Substitutions in a minibinder against a Ypuh-like transcriptional regulator

The target was a Ypuh-like transcriptional regulator from Eubacteriales, possibly a single domain of it.

Target sequence: MRREDIKNIIEAIMFAYSEPISIGELNSIINEELSSKEIELMLNSLIEEYKENNRGIQIIKLENKYQMTTNKEYAGFIKKLLEPKKRKH

Starting binder, 90 residues: SVSRAEISLFYFLLLEALSLYREDGDEEAADRASAEFEALFDERKERRARVEEEGGGDESERLAEIDREFARRMEEFLSELLDEARRLAQ

The two are predicted to dock like this:
Amino acid sequence: MRREDIKNIIEAIMFAYSEPISIGELNSIINEELSSKEIELMLNSLIEEYKENNRGIQIIKLENKYQMTTNKEYAGFIKKLLEPKKRKH
Amino acid sequence: SVSRAEISLFYFLLLEALSLYREDGDEEAADRASAEFEALFDERKERRARVEEEGGGDESERLAEIDREFARRMEEFLSELLDEARRLAQ
Repeated sequence: MRREDIKNIIEAIMFAYSEPISIGELNSIINEELSSKEIELMLNSLIEEYKENNRGIQIIKLENKYQMTTNKEYAGFIKKLLEPKKRKH
Repeated sequence: SVSRAEISLFYFLLLEALSLYREDGDEEAADRASAEFEALFDERKERRARVEEEGGGDESERLAEIDREFARRMEEFLSELLDEARRLAQ
């Protein structure tokens, strides 16, 4: 499996998971012969790509895990999604 | 249930607090905050997994209750964190 394919798989997992995820959890799901260092390098590459391209999403490193989330620059638009509706359903 | 938009706002608040702690040079507080943020998500995941494993006719209601408690705890944590961090910036 190529490096670019694995990076795309990491993106898909993180989007679907929507919670902080560790390198160990990613490694377990991908189930390829990859070291933790290799996955870390791919995560760092993704983080840099999102930053350099000013994307609407980003990946943030927490203490022990990584989180895919929206870019803080667009926080105002995200807040509008959570504004109360005029009618309750 | 906790939406992606709601999680994003939690994250914006966390990032503000982390930035303030790091500007003040308190990297230890920033690390502790990040760890606690992670721990809240870990607890939610663990509790939801247990409910899903048990199943039952009330599964959906129990999952929703876990999510509401998670959101309440996260909001309380972030509010206290930001209050403290902003006082340091003054």

Every structure and every effect described here came from comparing computer predictions, and none was measured.

1. The first mutant had histidine in place of the binder's Phe12, and predicted affinity rose. On the binder's first helix, phenylalanine had rested against the target's Thr70, Asn71, Lys72, Ala75 and Ile78. Histidine kept to Thr70 and Lys72 and added a hydrogen bond to the Thr70 backbone. This rather polar patch seemed to suit a ring that could pair with the main chain, although neighbouring contacts shifted too. The mutant became the running best.

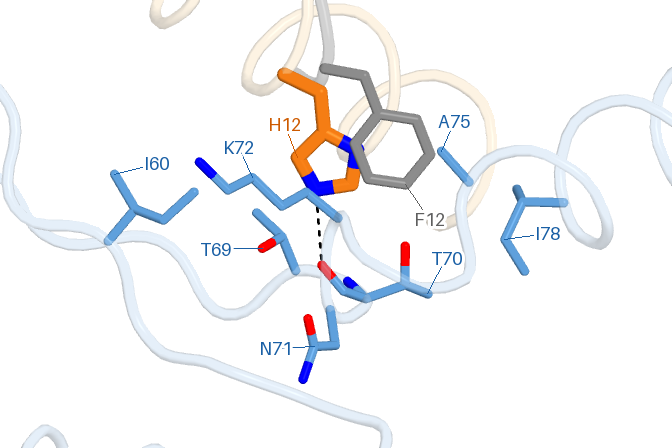
Histidine (orange) in place of Phe12 (gray), with target residues in blue, including Thr70, Lys72 and Ala75. In every panel, a dashed line is a polar contact in that particular model; some don't hold up in repeat predictions, and the text doesn't count them.

2. With alanine in place of Ser34, on the binder's second helix, predicted affinity was essentially unchanged. Both side chains lay against the target's Glu63, so the serine hydroxyl apparently contributed little. The running best kept its serine.

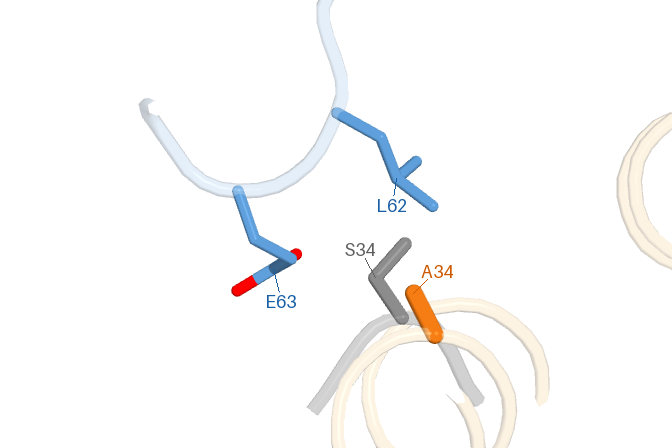
Alanine in place of Ser34, with the target's Leu62 and Glu63.

3. Arginine in place of Leu15, on the first helix, was predicted to weaken binding. Leucine had made a hydrophobic contact with the target's Ile60. Arginine gave that up and lay beside the target's Lys72, bringing like charges together. Either change could have been costly, and the substitution was dropped.

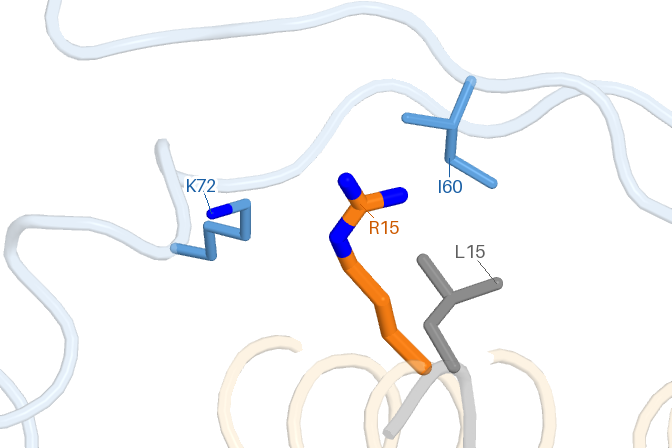
Arginine in place of Leu15, with the target's Ile60 and Lys72.

4. Putting leucine in place of Tyr11, also on the first helix, left predicted affinity about the same. Tyrosine had spanned the target's strand residues Ile60, Leu62, Gln67 and Thr69, whereas the smaller leucine reached only the last two. New hydrogen bonds from the binder's Ser8 and His12 may have compensated, though Ser8 also lost one. Tyrosine stayed in the running best.

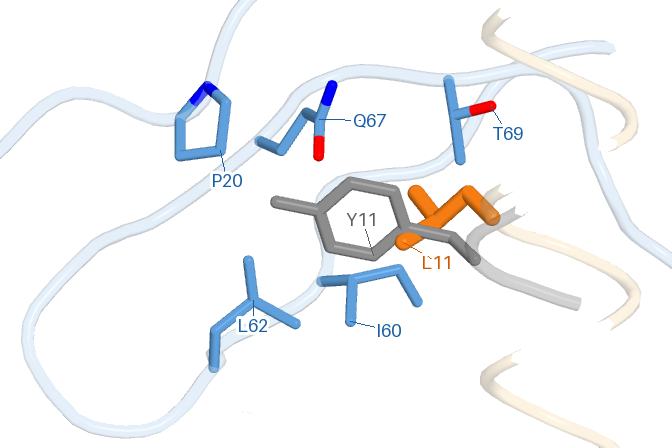
Leucine in place of Tyr11, with the target's Pro20, Ile60, Leu62, Gln67 and Thr69.

5. Tyrosine in place of Phe41, on the second helix, lowered predicted affinity. Either ring sat against Pro20 in a target loop, so the contacts did not explain the loss. Possibly the added hydroxyl was crowded or lacked a partner. Phenylalanine was retained.

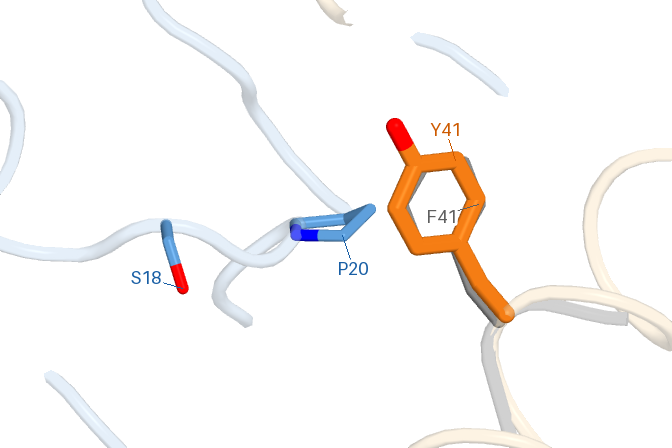
Tyrosine in place of Phe41, with the target's Ser18 and Pro20.

6. The next mutant carried leucine in place of His12, and its predicted affinity was lower. The complex could not be modelled with confidence, so there were no new contacts to read. Leucine's side chain could not have reproduced histidine's hydrogen bond to the target's Thr70, but neither could the original phenylalanine, so the flat ring may have mattered as well. Histidine remained.

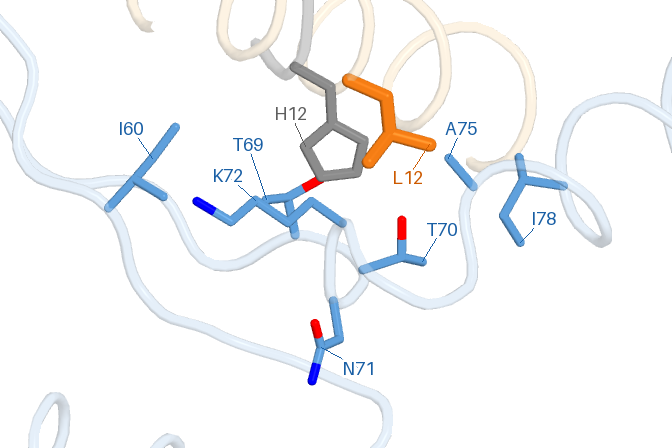
Leucine in place of His12, with the target's Thr70, Lys72 and Ala75.

7. Predicted affinity fell with glutamine in place of Ser34. Serine had simply touched the target's Glu63, while glutamine hydrogen-bonded to it and also reached Leu62. However, the binder's Leu14 lost its own contact with Leu62. Since alanine had been tolerated here, the longer side chain may have intruded on its neighbour's packing. The mutant was set aside.

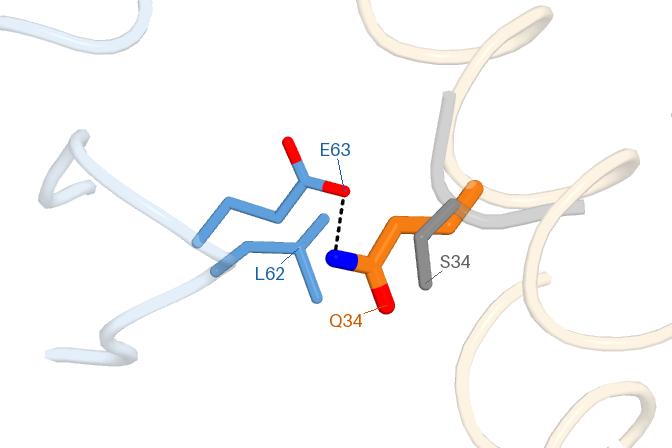
Glutamine in place of Ser34, with the target's Leu62 and Glu63.

8. Valine in place of Ala35, on the second helix, made no real difference to predicted affinity. Each residue only grazed the target's Glu63, so the extra hydrophobic bulk probably had little to cover. The running best was unchanged.

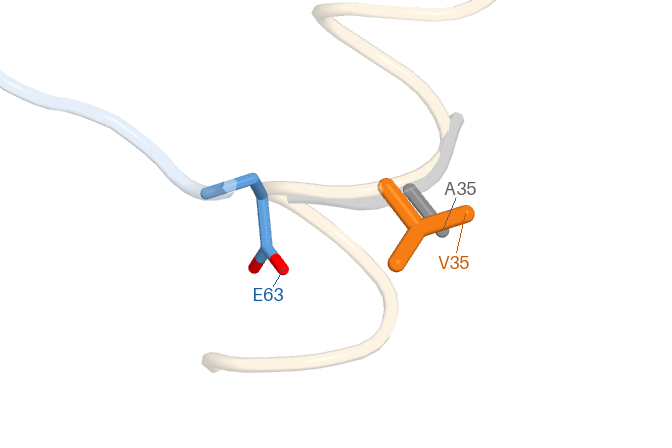
Valine in place of Ala35, with the target's Glu63.

9. Asparagine in place of Arg44, farther along that helix, was predicted to weaken binding. Arginine had formed a salt bridge with Glu19 in a target loop, which a short, neutral amide could not replace. That loss was the likely cause, although the mutant's placement on the target was too uncertain to confirm it. Arginine was kept.

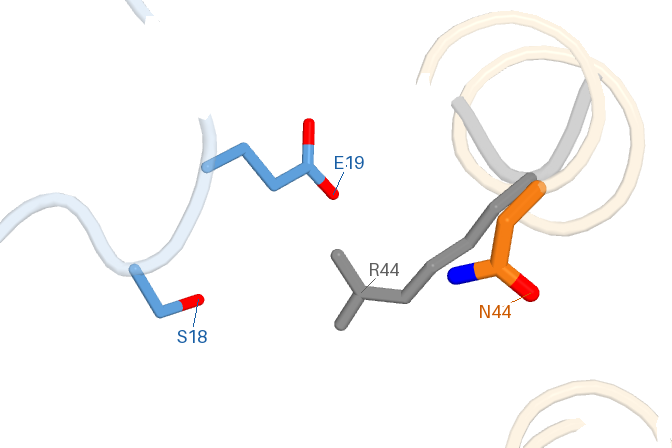
Asparagine in place of Arg44, with the target's Ser18 and Glu19.

10. This mutant combined tyrosine in place of Leu14, on the first helix, with serine in place of Ala35, and predicted affinity fell. Tyrosine met the target's Leu62 as leucine had, and serine turned a glancing contact with the target's Glu63 into a hydrogen bond. Elsewhere, the binder's Tyr11 gained a hydrogen bond to the target's Gln67, while its Ile7 lost touch with the target's Ser18 and Gln67. The decline could not be assigned to either substitution, and neither was carried forward.

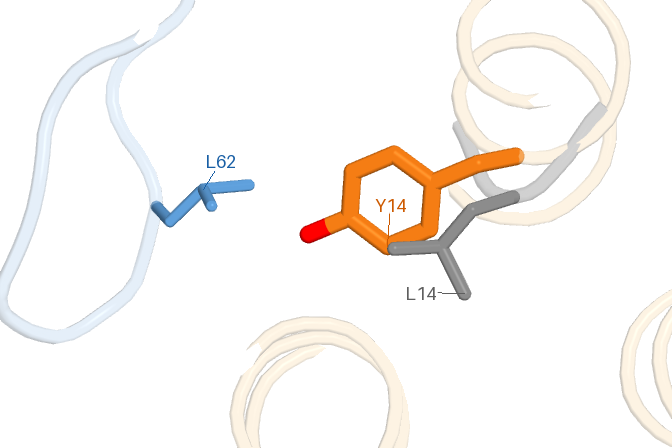
Tyrosine in place of Leu14, with the target's Leu62.

11. With tyrosine in place of Asp31, on the second helix, predicted affinity was lower. Aspartate had scarcely reached the target's Glu63, whereas the ring leaned against it. Removing an acid near another acid might have seemed useful, but on the first helix Arg4, Ile7 and Ser8 lost packing against the target's Phe15, Gln67 and Thr69, respectively. The bulky ring may have shifted how the binder sat. Aspartate stayed.

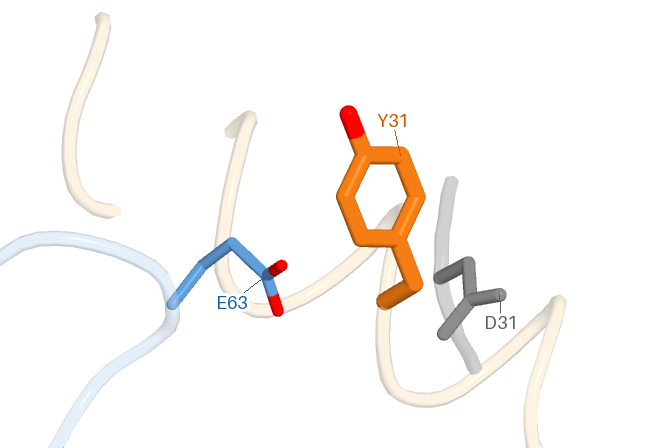
Tyrosine in place of Asp31, with the target's Glu63.

12. Phenylalanine in place of Ala5, early in the first helix, was predicted to weaken binding. Alanine had touched Leu82 on a target helix, and the ring extended to Ile78 and Leu81 as well. The chemistry looked compatible, but the binder's Glu6 came away from Leu82, suggesting that the ring was too large for a close fit. The substitution was not kept.

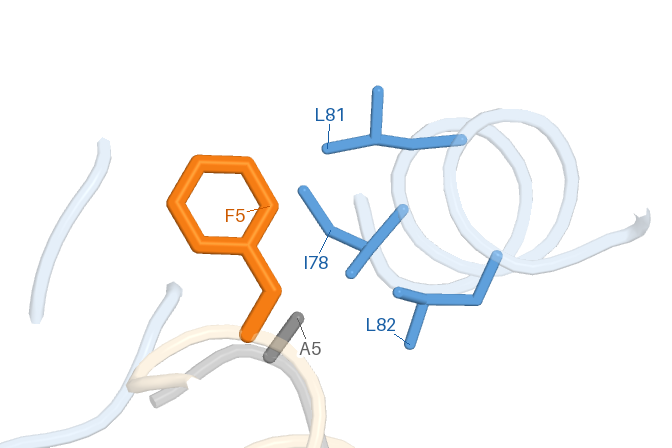
Phenylalanine in place of Ala5, with the target's Ile78, Leu81 and Leu82.

13. This mutant combined methionine in place of Leu14 with alanine in place of Ser34, and predicted affinity rose. Methionine preserved the contact with the target's Leu62, while alanine only brushed Leu62 and Glu63, the latter having been serine's partner. The binder's Glu38 gained hydrogen bonds to the target's backbone at Glu63 and Asn64. Alanine alone had been neutral, which pointed to methionine or to the pairing, perhaps because a flexible chain and a small neighbour settled more easily around Leu62. Both substitutions entered the running best.

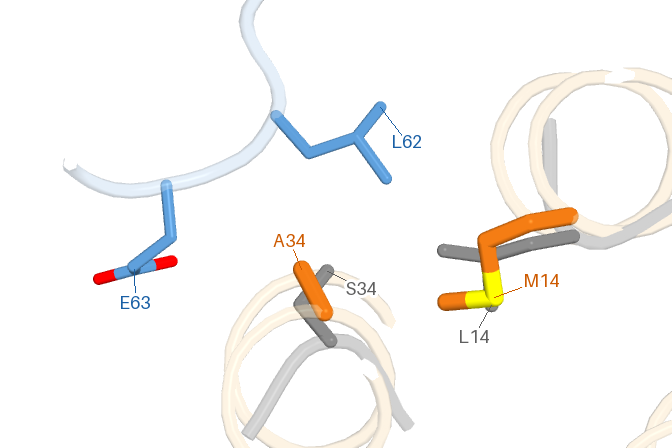
Methionine in place of Leu14 and alanine in place of Ser34, with the target's Leu62 and Glu63.

14. Leucine in place of Glu38, on the second helix, was predicted to strengthen binding. Glutamate had hydrogen-bonded to the target's backbone at Glu63, Asn64 and Lys65. Leucine gave up those bonds, stayed against Glu63 and Lys65, and reached the target's Pro20 and Leu62, the latter no longer touched by the binder's Met14. Covering these nonpolar side chains was apparently worth more than holding a charged group against the backbone. This mutant became the running best.

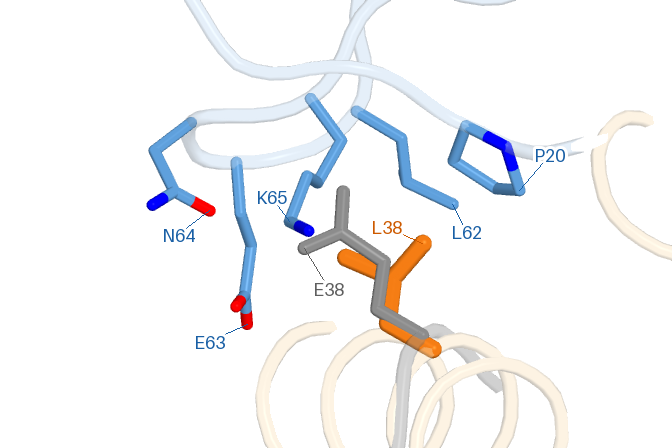
Leucine in place of Glu38, with the target's Pro20, Leu62, Glu63, Asn64 and Lys65.

15. Predicted affinity held steady with isoleucine in place of Leu40. Neither residue made lasting contact with the target from this spot on the second helix, so exchanging similar side chains presumably changed little. The running best kept leucine.

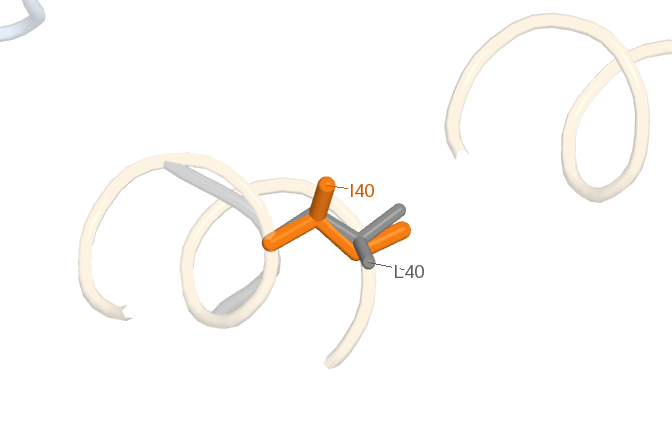
Isoleucine in place of Leu40, with no target residue near enough to be drawn.

16. With tryptophan in place of Tyr11, predicted affinity was higher. In the running best, tyrosine had lain against the target's Pro20, Ile60, Gln67 and Thr69. Tryptophan kept those contacts, added Leu62 and hydrogen-bonded to Gln67, while the binder's Asp42 lost a salt bridge to the target's Lys65. Size alone was a doubtful explanation, because leucine had earlier matched tyrosine. More likely the indole's shape and its ring NH together suited this partly hydrophobic, partly polar surface. Tryptophan joined the running best.

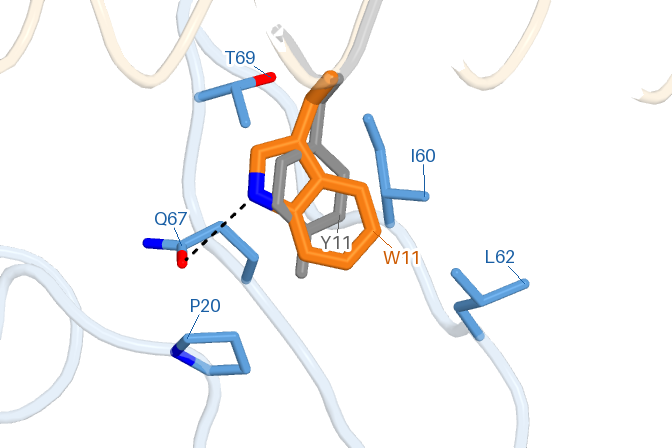
Tryptophan in place of Tyr11, with the target's Pro20, Ile60, Leu62, Gln67 and Thr69.

17. Tyrosine in place of Leu9, on the first helix, left predicted affinity roughly where it was. Both residues lay along the target helix bearing Ala75, Ile78, Lys79 and Leu82. The binder's His12 picked up further contacts with the target's Thr70 and Ile78, to no evident benefit. The site seemed to accept either side chain, and leucine was retained.

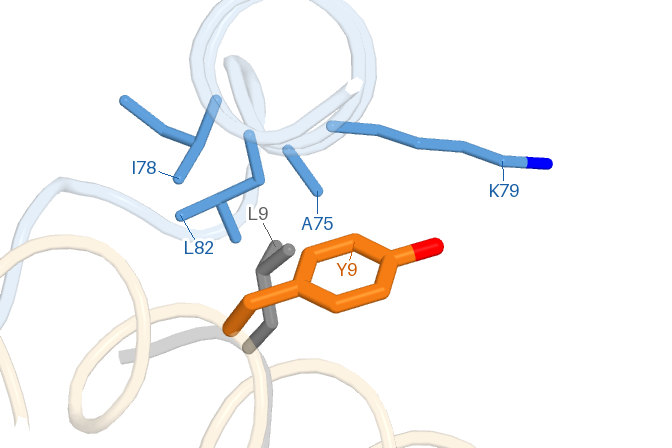
Tyrosine in place of Leu9, with the target's Ala75, Ile78, Lys79 and Leu82.

18. Serine in place of Asp42, on the second helix, had no appreciable effect on predicted affinity. By now aspartate made only marginal contact with the target's Lys65, and serine had no consistent partner. With the salt bridge already gone, there was probably little to lose. The running best stood.

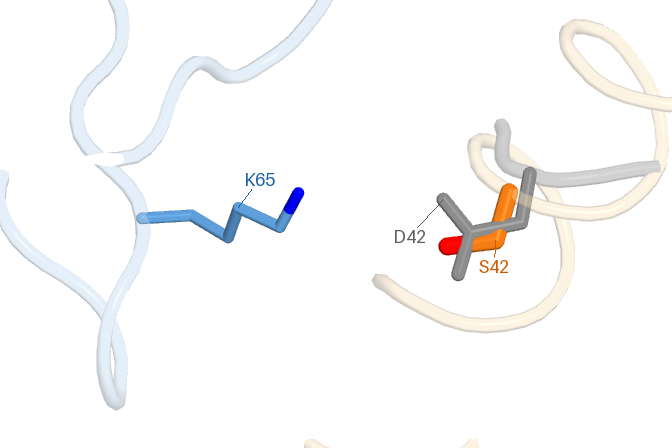
Serine in place of Asp42, with the target's Lys65.

19. With isoleucine in place of Phe41, predicted affinity fell sharply. Isoleucine still touched the target's Pro20, but the binder's Trp11 lost its hydrogen bond to the target's Gln67, and its Leu38 drew away from the target's Lys65. A flat ring may have fitted the proline and supported these neighbours in a way that a branched chain could not. Since tyrosine had also done worse, the preference seemed to be for an unsubstituted phenyl ring. Phenylalanine stayed.

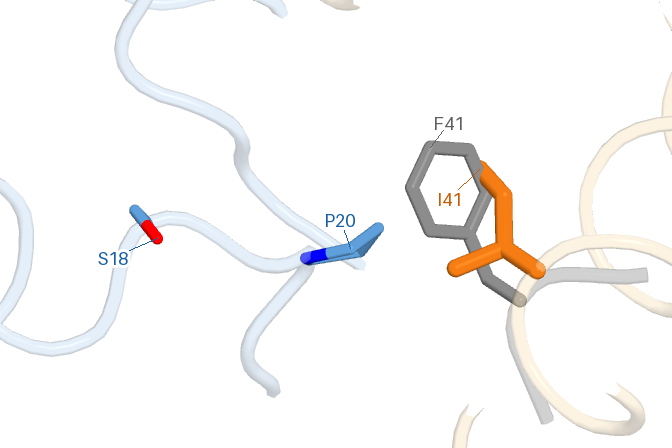
Isoleucine in place of Phe41, with the target's Ser18 and Pro20.

The best design overall was mutant 16, which differed from the start at Trp11, His12, Met14, Ala34 and Leu38. Its predicted affinity was far higher than that of the starting binder, and its interface was modelled with confidence.

Final binder: SVSRAEISLFWHLMLEALSLYREDGDEEAADRAAAEFLALFDERKERRARVEEEGGGDESERLAEIDREFARRMEEFLSELLDEARRLAQ

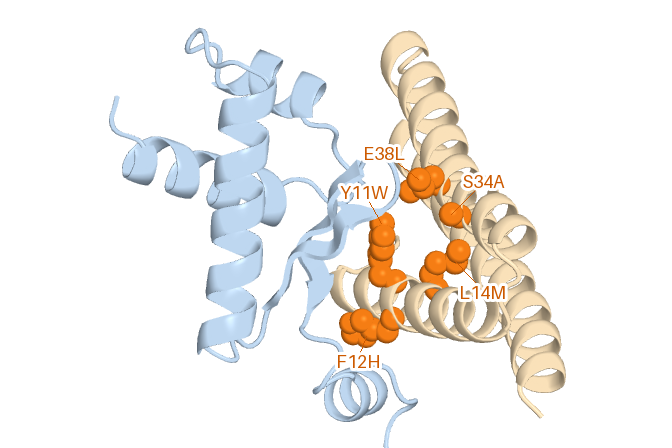
The whole final complex, with the target in pale blue, the binder in pale orange and the side chains that differ from the start as orange spheres.

What the predictions favored against this target was a hydrophobic centre with a few well-placed polar groups. On the binder's first helix, that meant tryptophan at 11, spanning the target's Pro20, Ile60 and Leu62 and bonding to Gln67, and histidine at 12, bonding to the target's Thr70 backbone. Leucine at 15 covered the target's Ile60, and either leucine or tyrosine at 9 served along the target helix from Ala75 to Leu82. On the second helix, the predictions favored leucine at 38 and phenylalanine at 41 around the target's Pro20, with arginine at 44 opposite its Glu19. Small residues suited 5 and 34, and methionine at 14 was favored together with alanine at 34, though it ended without a steady target contact. The binder's Arg4, Ser8, Phe37 and Lys45 also engaged the target's Phe15, Thr70, Leu62 and Glu25, respectively, but were never varied.

The predictions argued against bulky side chains at binder positions 5, 31 and 34, a positive charge at 15 beside the target's Lys72, leucine at 12, asparagine at 44, and tyrosine or especially isoleucine at 41. Modest changes at 35, 40 and 42 made little difference on their own. New hydrogen bonds to the target's Glu63 appeared in mutants with lower predicted affinity, so an added contact was best judged together with what its neighbours lost.